# Fitting an antibody to a DUF2591 protein

The surface this antibody covers on a bacterial DUF2591 domain-containing protein is a patch of strands and loops, with a few helix residues joining in. It mixes hydrophobic side chains with negatively charged glutamates.

Target sequence: MPWTIENALNDDAIERTEETPTGYSFWLKGIPTEIRVVLAVNPTNCGFNFYLSHYIHTPTQAGKYCPSRPWGDYEAYALHLAVTAITQHYKEAITAGHKPNENWLIANQNSI

Starting antibody Fv: VH: QVQLQQSGTELKKPGASVKISCKATGYNFTEYQMEWIKQRPGHGLEWIGEILLLIGLINYNENFKGKATFTANTSSNTVYMQLSSLTSEDSAVYYCARAQGLRYLKYWGQGTLVTVSA VL: DIVMTQSQKFMSTSVGDRVSVTCKASQNVYNELAWYQEKPGQSPKTLIYSATKRASGVPDRFTGSASGTDFTLTITNVQSEDLAEYFCQQKSSAPMTFGGGTKLEIK

A model of the two together, with the target as the first chain:
């Protein structure tokens, strides 16, 4: 079943979402930092690139996670991949007993 | 409130170039994609490409690479499209349009007629 | 390139009628399809996005539906101001191709 924008943003780790001019913003439960996703046409493949304002580095990660394929075949799937690039690691840290911490989010200076 | 004002009709000879402007008012110019559309009678509509200044992104339809070049002047809130090495196939109405995300083109310019004839 | 086919080039209808404009994609475009209206002497205007969602300010007599790669714009209670050309555009894969258009005449 294909992803929808609504389903891509409907993640248990997310407290709040907003539509933005070029994509979406979301906030993780317990972390006040805005995470911005920009979605744009992929000039070399059929599909869409995502650009994240932040990367995540939690206590359960050896280093920050940088998506190896920052694109998806269609908009909602690209959004889903962008969201899970953050929320997957957040959830792992929460499950391991860590409390949400703003310092887990590292600003991406070469993105938005 | 949002307006896209395009430059006027252009009459050109084959081999020349033309630069069409699209001045944006009523919104934060760099935060939205601007797309360009070619409308030629009998050939329908063609997507030329897009520019998104927020991330410095320009995407061209492969069919227009080498033909179309997008530039922008952020102090004047203006996007430009230059068409090079004009032929009769380039005679068309050209629209700029401001996207609403990736989903649709919410605001359209009034169109610029380009006519290429010997 | 994804080919968008609008098989009806011209359609004729009367005020108060129901009419359907169709568009078929050559491959899966998911729900990433828009419908535009171009009235004589005016720039195009978006009616429907994401296959089924009305753009802001569009009357509810315009509806979009999808079944697989078949897309339909339905106009109920047709009004004289609906005289226009209607075209679809897929926004799933670049280049973002358009259908050939359907010209609607109102008697």
């Amino acid at each position: 079943m294909p992803w929808t924008i609504e389903n891509a943003l409907n993640d248990d780790a997310i407290e709040r979402t907003e539509e933005t001019p070029t994509g979406y913003s979301f906030w993780l439960k317990g972390i006040p930092t805005e995470i911005r996703v920009v979605l744009a046409v992929n000039p070399t493949n059929c599909g869409f690139n995502f650009y994240l304002s932040h990367y995540i580095h939690t206590p359960t990660q050896a280093g920050k996670y940088c998506p190896s394929r920052p694109w998806g075949d269609y908009e909602a799937y690209a959004l889903h991949l962008a969201v899970t690039a953050i929320t997957q690691h957040y959830k792992e840290a929460i499950t391991a007993g860590h409390k949400p911490n703003e310092n887990w989010l590292i600003a991406n200076q070469n993105s938005i | 409130q949002v307006q896209l004002q395009q430059s006027g009709t252009e009459l050109k000879k084959p081999g020349a170039s033309v630069k069409i402007s699209c001045k944006a008012t009523g919104y934060n110019f760099t935060e939205y994609q601007m797309e360009w559309i070619k409308q030629r009678p009998g050939h329908g509509l063609e997507w030329i490409g897009e520019i998104l200044l927020l991330i410095g992104l320009i995407n061209y339809n492969e069919n227009f690479k080498g033909k179309a070049t997008f530039t922008a002047n952020t102090s004047s809130n203006t996007v430009y499209m230059q068409l090079s090495s004009l032929t009769s196939e380039d005679s068309a109405v050209y629209y700029c349009a401001r996207a609403q995300g990736l989903r649709y083109l919410k605001y359209w310019g009034q169109g610029t007629l380009v006519t290429v004839s010997a | 390139d994804i080919v968008m086919t609008q098989s009806q080039k011209f359609m004729s209808t009367s005020v108060g009628d129901r009419v359907s404009v169709t568009c078929k994609a050559s491959q899966n475009v998911y729900n990433e399809l828009a419908w535009y209206q171009e009235k004589p002497g005016q720039s195009p205007k978006t009616l429907i996005y994401s296959a089924t969602k009305r753009a802001s300010g569009v009357p509810d007599r315009f509806t979009g539906s999808a079944s697989g790669t078949d897309f339909t714009l339905t106009i109920t209670n047709v009004q004289s101001e609906d005289l226009a050309e209607y075209f679809c555009q897929q926004k799933s894969s670049a280049p973002m191709t358009f259908g050939g258009g359907t010209k609607l005449e109102i008697k």

At the start, the heavy chain lies against target residues including Pro21, Val41 and Phe48, while the light chain also reaches target Tyr74 and Glu6. Numbering is sequential along each chain and follows no antibody scheme.

All structures and binding outcomes here are computed predictions, with no measurements behind them. A script chooses the substitutions, and each variant is built on and compared with the incumbent, the best design so far.

## Heavy CDR3 and the target's Pro21 loop

What does heavy G101P do in CDR3?

Prediction: It is computed to be unfavorable. Heavy Gly101 makes a backbone-to-backbone hydrogen bond with target Pro21, whereas the proline variant cannot be placed reliably. Proline restricts the backbone and lacks an amide hydrogen, which may matter in this setting. The starting design stays.

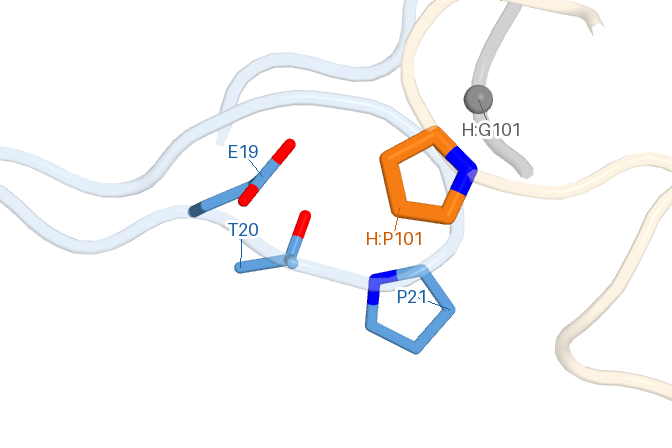
Heavy G101P is shown with the old side chain in gray, the new one in orange, and target Glu19, Thr20 and Pro21 in blue. The close-ups each come from a single predicted structure, whose polar contacts are dashed; only those that persist from model to model count as bonds in the text.

What if heavy G101P comes with light E32S in CDR1 and light K53R in CDR2?

Prediction: The modelled interface improves, and all three substitutions are carried forward. Heavy Pro101 trades the hydrogen bond for packing against target Glu19, Thr20 and Pro21. Light Ser32 gives up glutamate's contacts with target Tyr74 and the Glu75 backbone, but also removes a negative charge near Glu75. Light Arg53 does not hold lysine's salt bridge to target Glu6 in this model.

Nearby, heavy Leu102 leaves target Leu39 and Ala40 and meets Ile5, while heavy Arg103 gains target Phe48 and a hydrogen bond to the Leu39 backbone. Heavy Leu52 loses target Thr22. Relief of charge repulsion may help the proline fit, but no single substitution can take the credit.

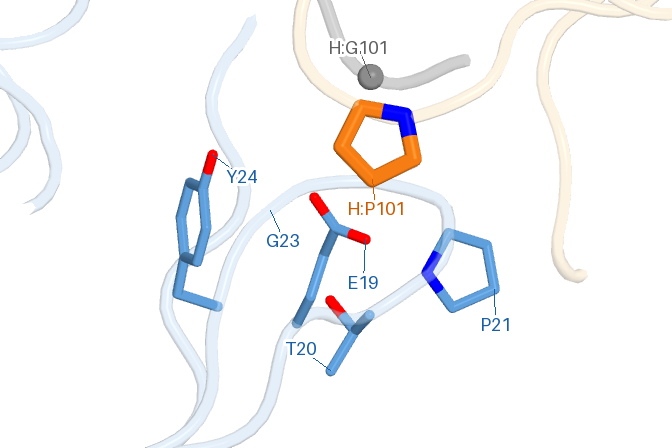
Heavy G101P appears with target Glu19, Thr20, Pro21, Gly23 and Tyr24.

## Light CDR3 beside target Val41, Cys46 and Phe48

How does light S93G fare?

Prediction: Binding is expected to be essentially unchanged. Light Ser93 rests against target Cys46, which glycine only grazes, so that contact seems to contribute little. The incumbent keeps serine.

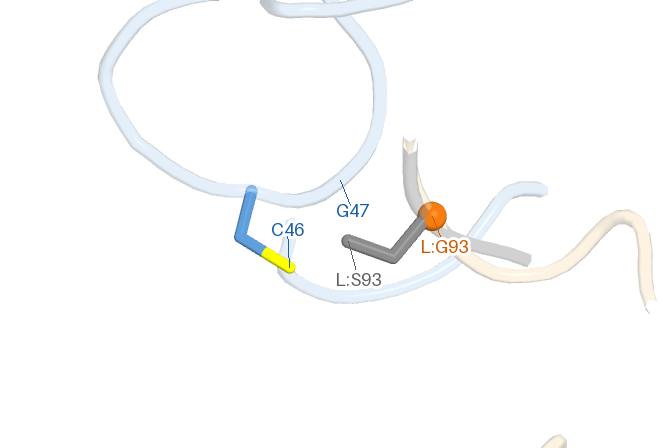
Light S93G is drawn beside target Cys46 and Gly47.

What follows from light M96F?

Prediction: This variant is expected to be a much weaker binder. Light Met96 sits against target Val41, and with phenylalanine no dependable binding arrangement emerges. A rigid ring may not fit where flexible methionine does.

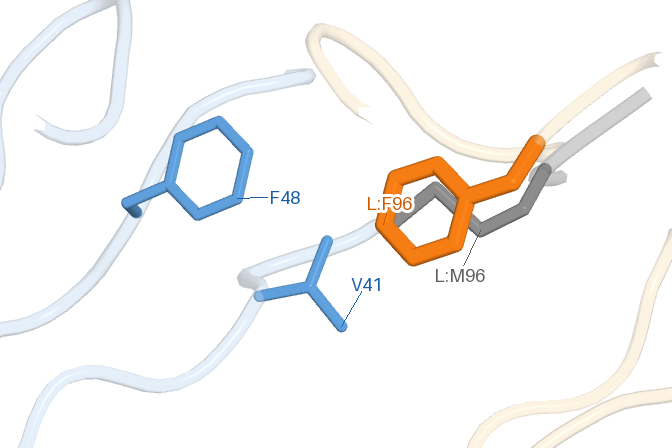
Light M96F is shown with target Val41 and Phe48.

What is the effect of light K91A?

Prediction: The modelled interface deteriorates sharply. Light Lys91 only brushes target Phe48, yet the alanine variant has no convincing placement. So faint a contact does not explain the loss.

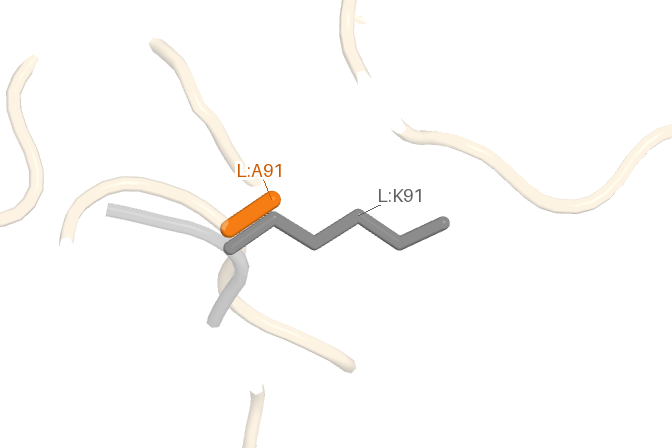
Light K91A is shown with no target residue close enough to draw.

## The loops around target Val41 and Phe48

How do heavy E50F and I55G in CDR2 combine with heavy R103Y in CDR3?

Prediction: Together they are predicted to diminish binding greatly. In the incumbent, heavy Glu50 meets target Val41, heavy Ile55 meets target Tyr51, and heavy Arg103 engages target Phe48 and the Leu39 backbone. The variant's position is unresolved. Two new rings could crowd the interface while glycine removes packing, but these effects cannot be separated.

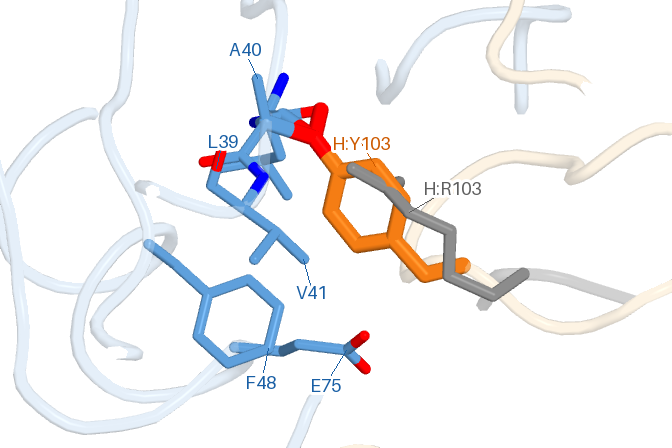
Heavy R103Y appears among target Leu39, Ala40, Val41, Phe48 and Glu75.

What about heavy Q33L in CDR1, together with heavy P101G and light M96F?

Prediction: The combination is computed to be strongly unfavorable. Heavy Gln33 has no consistent target contact, but heavy Pro101 lies along target Glu19 to Pro21, and light Met96 touches target Val41. No trustworthy model of the new contacts emerges. Light M96F does similar damage alone and could be enough to account for this result.

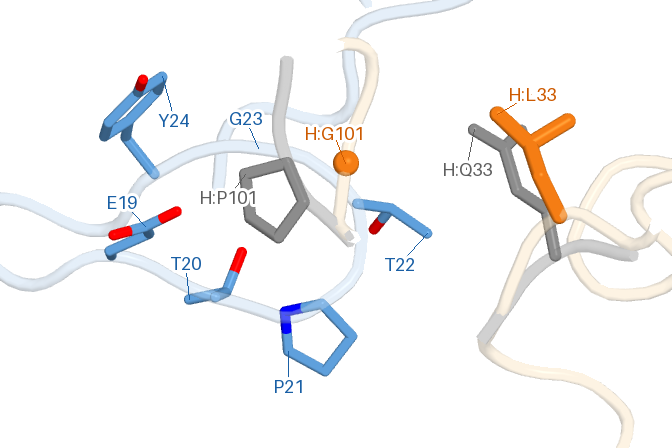
Heavy P101G and Q33L are drawn with target Glu19 through Tyr24.

What does heavy R103N do by itself?

Prediction: A far weaker binder is expected. Heavy Arg103 lies against target Phe48 and hydrogen-bonds to the Leu39 backbone, while the asparagine variant finds no clear position. Asparagine can also donate hydrogen bonds, but it is shorter and uncharged, so reach or positive charge near the target's glutamates may be what matters.

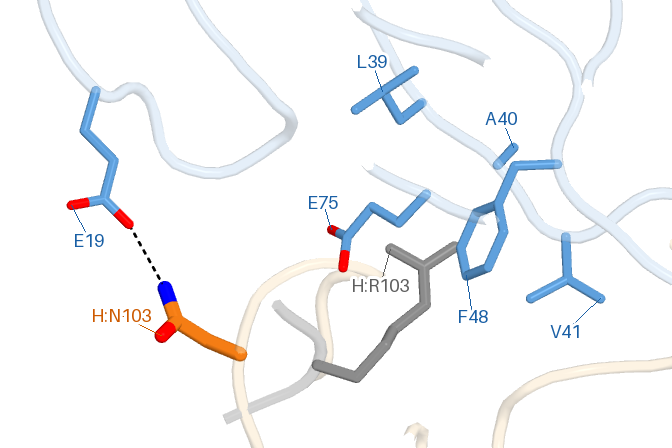
Heavy R103N is shown with target Glu19, Leu39, Ala40, Val41, Phe48 and Glu75.

And heavy E50S?

Prediction: It is predicted to diminish binding substantially. Heavy Glu50 presses against target Val41, and the serine variant cannot be positioned with confidence. Glutamate's methylene groups can cover a hydrophobic neighbor, and serine may be too short to do so.

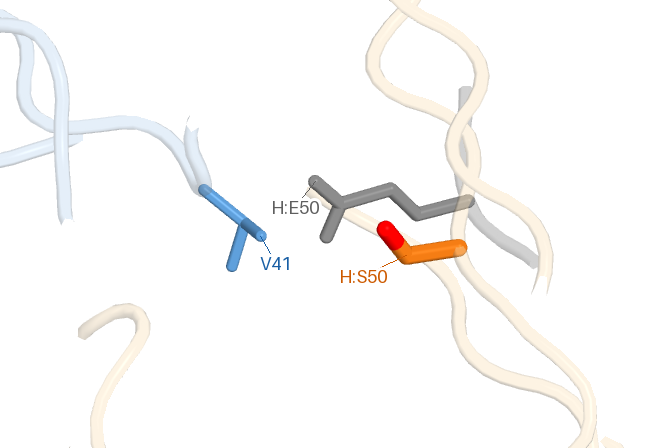
Heavy E50S is drawn next to target Val41.

## Both CDR3 loops and the target's Tyr74 region

What comes of heavy A99T in CDR3, light Y30F in CDR1 and light S93I in CDR3?

Prediction: The modelled interface deteriorates severely. Beforehand, heavy Ala99 skims target Pro21, light Tyr30 leans on target Tyr74, and light Ser93 meets target Cys46. Afterward, the arrangement is uncertain. Added branching or the loss of the light-chain hydroxyls could be responsible.

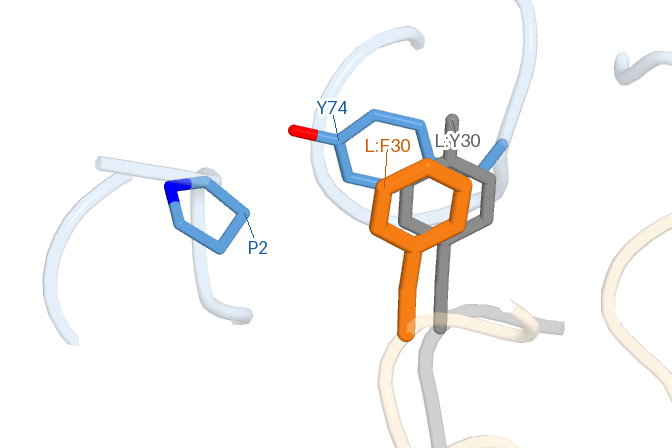
Light Y30F appears with target Pro2 and Tyr74.

What comes of heavy A99V?

Prediction: It is predicted to boost binding, and valine joins the incumbent. Like alanine, heavy Val99 hardly reaches target Pro21. Elsewhere, heavy Leu52 regains target Thr22, and heavy Arg103 loses its hydrogen bond to target Leu39. Direct contacts do not explain the gain, although the larger nonpolar side chain might support the loop from within.

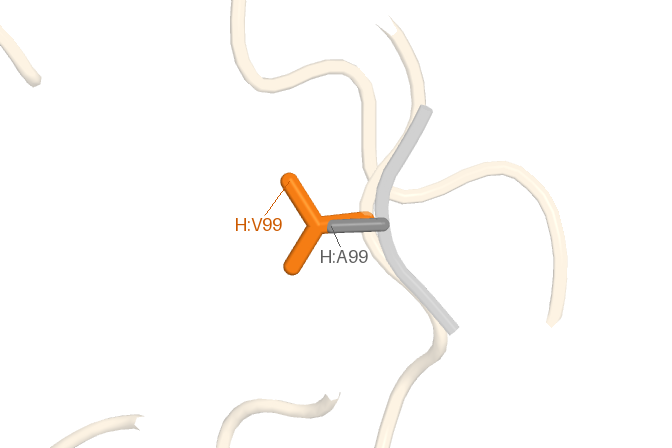
Heavy A99V is shown with no target residue near enough to include.

How does the trio of heavy L102M, light Y30D and light R53E perform?

Prediction: It is computed to be highly unfavorable. In the incumbent, heavy Leu102 contacts target Ile5, light Tyr30 contacts target Tyr74, and light Arg53 now forms a salt bridge with target Glu6. The variant yields no reliable complex. Losing an aromatic contact and adding two carboxylates near an acidic surface are plausible causes, and methionine's own effect is unknown.

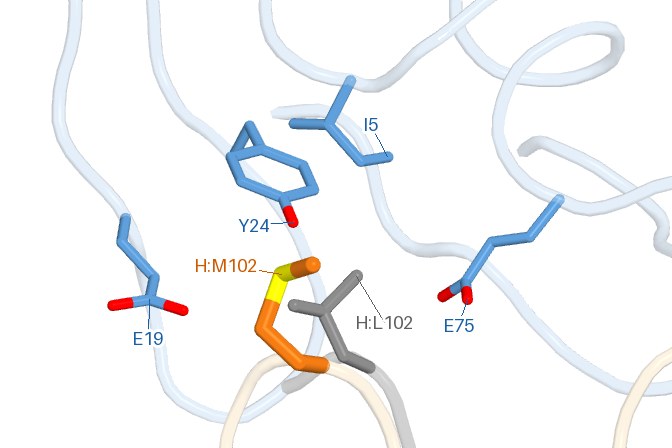
Heavy L102M, laid onto the earlier design's pose, is shown with target Ile5, Glu19, Tyr24 and Glu75.

What happens with heavy Y104R in CDR3?

Prediction: The variant is expected to be a weaker binder. Heavy Tyr104 has no persistent target contact, whereas arginine forms a salt bridge with target Glu19. That new contact does not explain the decline. Perhaps tyrosine supports the loop, or stripping water from the charges costs more than their pairing returns.

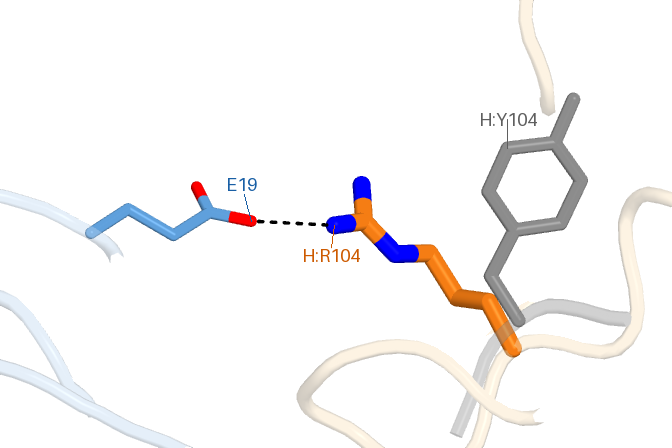
Heavy Y104R is drawn with target Glu19.

How does light K91A behave now that heavy Val99 is present?

Prediction: It is again computed to be unfavorable, though less severely. This time the complex can be modelled, and alanine, like lysine, makes only glancing contact with target Phe48. Light Lys91 stays, and its value may lie in loop structure or overall charge.

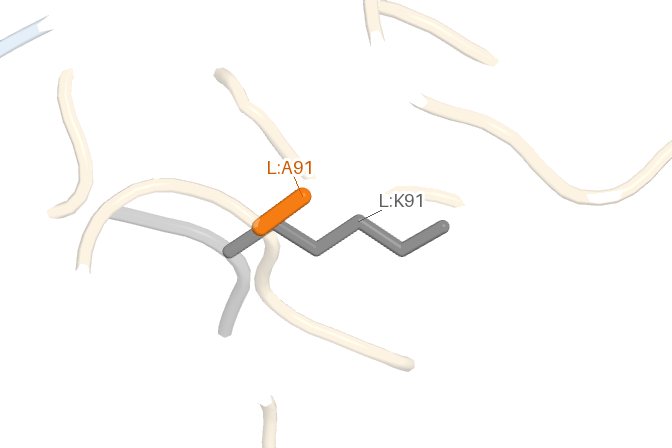
Light K91A appears with no target residue within drawing range.

What if heavy P101R is combined with light K91F and A94I, all in the CDR3 loops?

Prediction: These substitutions are predicted to diminish binding drastically. Heavy Pro101 nestles against target Glu19 and Pro21, while light Lys91 and Ala94 just reach target Phase48's ring and Val41, respectively. The variant has no well-defined placement. Crowding is possible, as is another penalty for losing light Lys91.

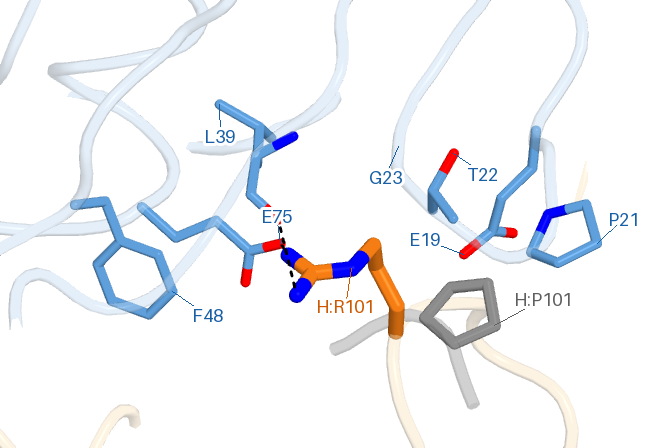
Heavy P101R is shown among target Glu19, Pro21, Thr22, Gly23, Leu39, Phe48 and Glu75.

## The heavy chain along target Glu19 to Tyr24

What does heavy P101I change?

Prediction: It is computed to be roughly neutral, so proline stays. Isoleucine keeps the contact with target Glu19 and exchanges Pro21 for Gly23 and Tyr24. Nonpolar packing along this stretch therefore seems achievable without proline's ring.

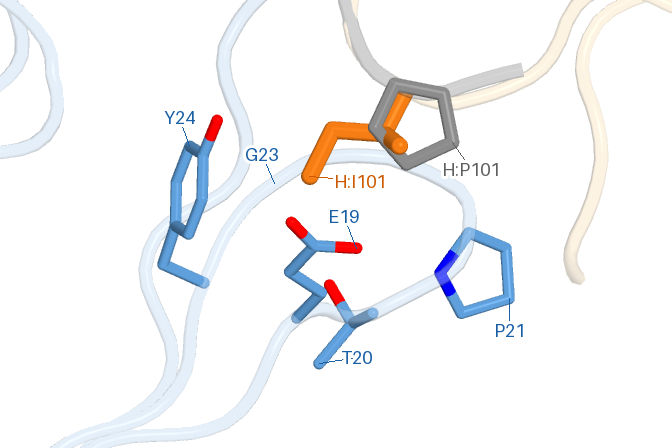
Heavy P101I appears with target Glu19, Thr20, Pro21, Gly23 and Tyr24.

How does heavy Q33T in CDR1 fare?

Prediction: It is computed to be favorable and is carried forward. Heavy Gln33 has no regular partner on the target, while threonine lightly touches target Thr22. Heavy Asn59 also gains packing against target Val41. The shorter side chain may let neighboring residues settle closer.

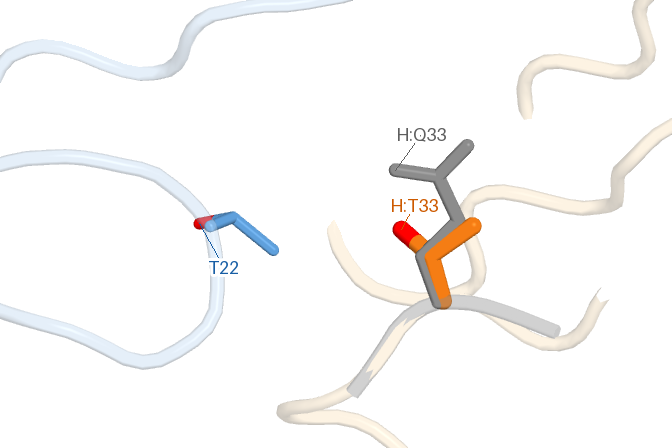
Heavy Q33T is drawn beside target Thr22.

## The interface as a whole

The best design carries heavy Q33T, A99V and G101P with light E32S and K53R. It is expected to be a much stronger binder than the start, although confidence in its modelled interface is only moderate.

Final sequence: VH: QVQLQQSGTELKKPGASVKISCKATGYNFTEYTMEWIKQRPGHGLEWIGEILLLIGLINYNENFKGKATFTANTSSNTVYMQLSSLTSEDSAVYYCARVQPLRYLKYWGQGTLVTVSA VL: DIVMTQSQKFMSTSVGDRVSVTCKASQNVYNSLAWYQEKPGQSPKTLIYSATRRASGVPDRFTGSASGTDFTLTITNVQSEDLAEYFCQQKSSAPMTFGGGTKLEIK

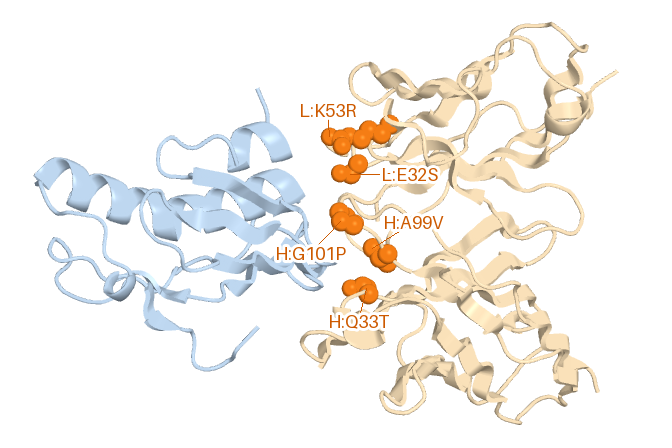
The whole final complex shows the target in pale blue and the binder in pale orange, with side chains that differ from the start as orange spheres.

The predictions favor close packing over target Pro21, Val41 and Phe48. Heavy Glu31, Tyr32 and Pro101 cover target Pro21, and isoleucine serves about equally well at heavy 101. Around target Val41 and Phe48, long, flexible side chains are preferred: heavy Glu50, light Met96 and heavy Arg103 each far outperform the one replacement tested alone.

The final model also places aromatic light Tyr30 on target Tyr74, hydrophobic heavy Leu102 and Ile55 on target Ile5 and Tyr51, and positive light Arg53 beside target Glu6, though these positions are only varied in combinations. Residues with little direct contact count too, with the predictions favoring threonine at heavy 33, valine at heavy 99, tyrosine at heavy 104 and lysine at light 91.

They argue against a rigid ring at light 96, short side chains at heavy 50 or 103 and, more tentatively, extra negative charge facing the target's glutamates.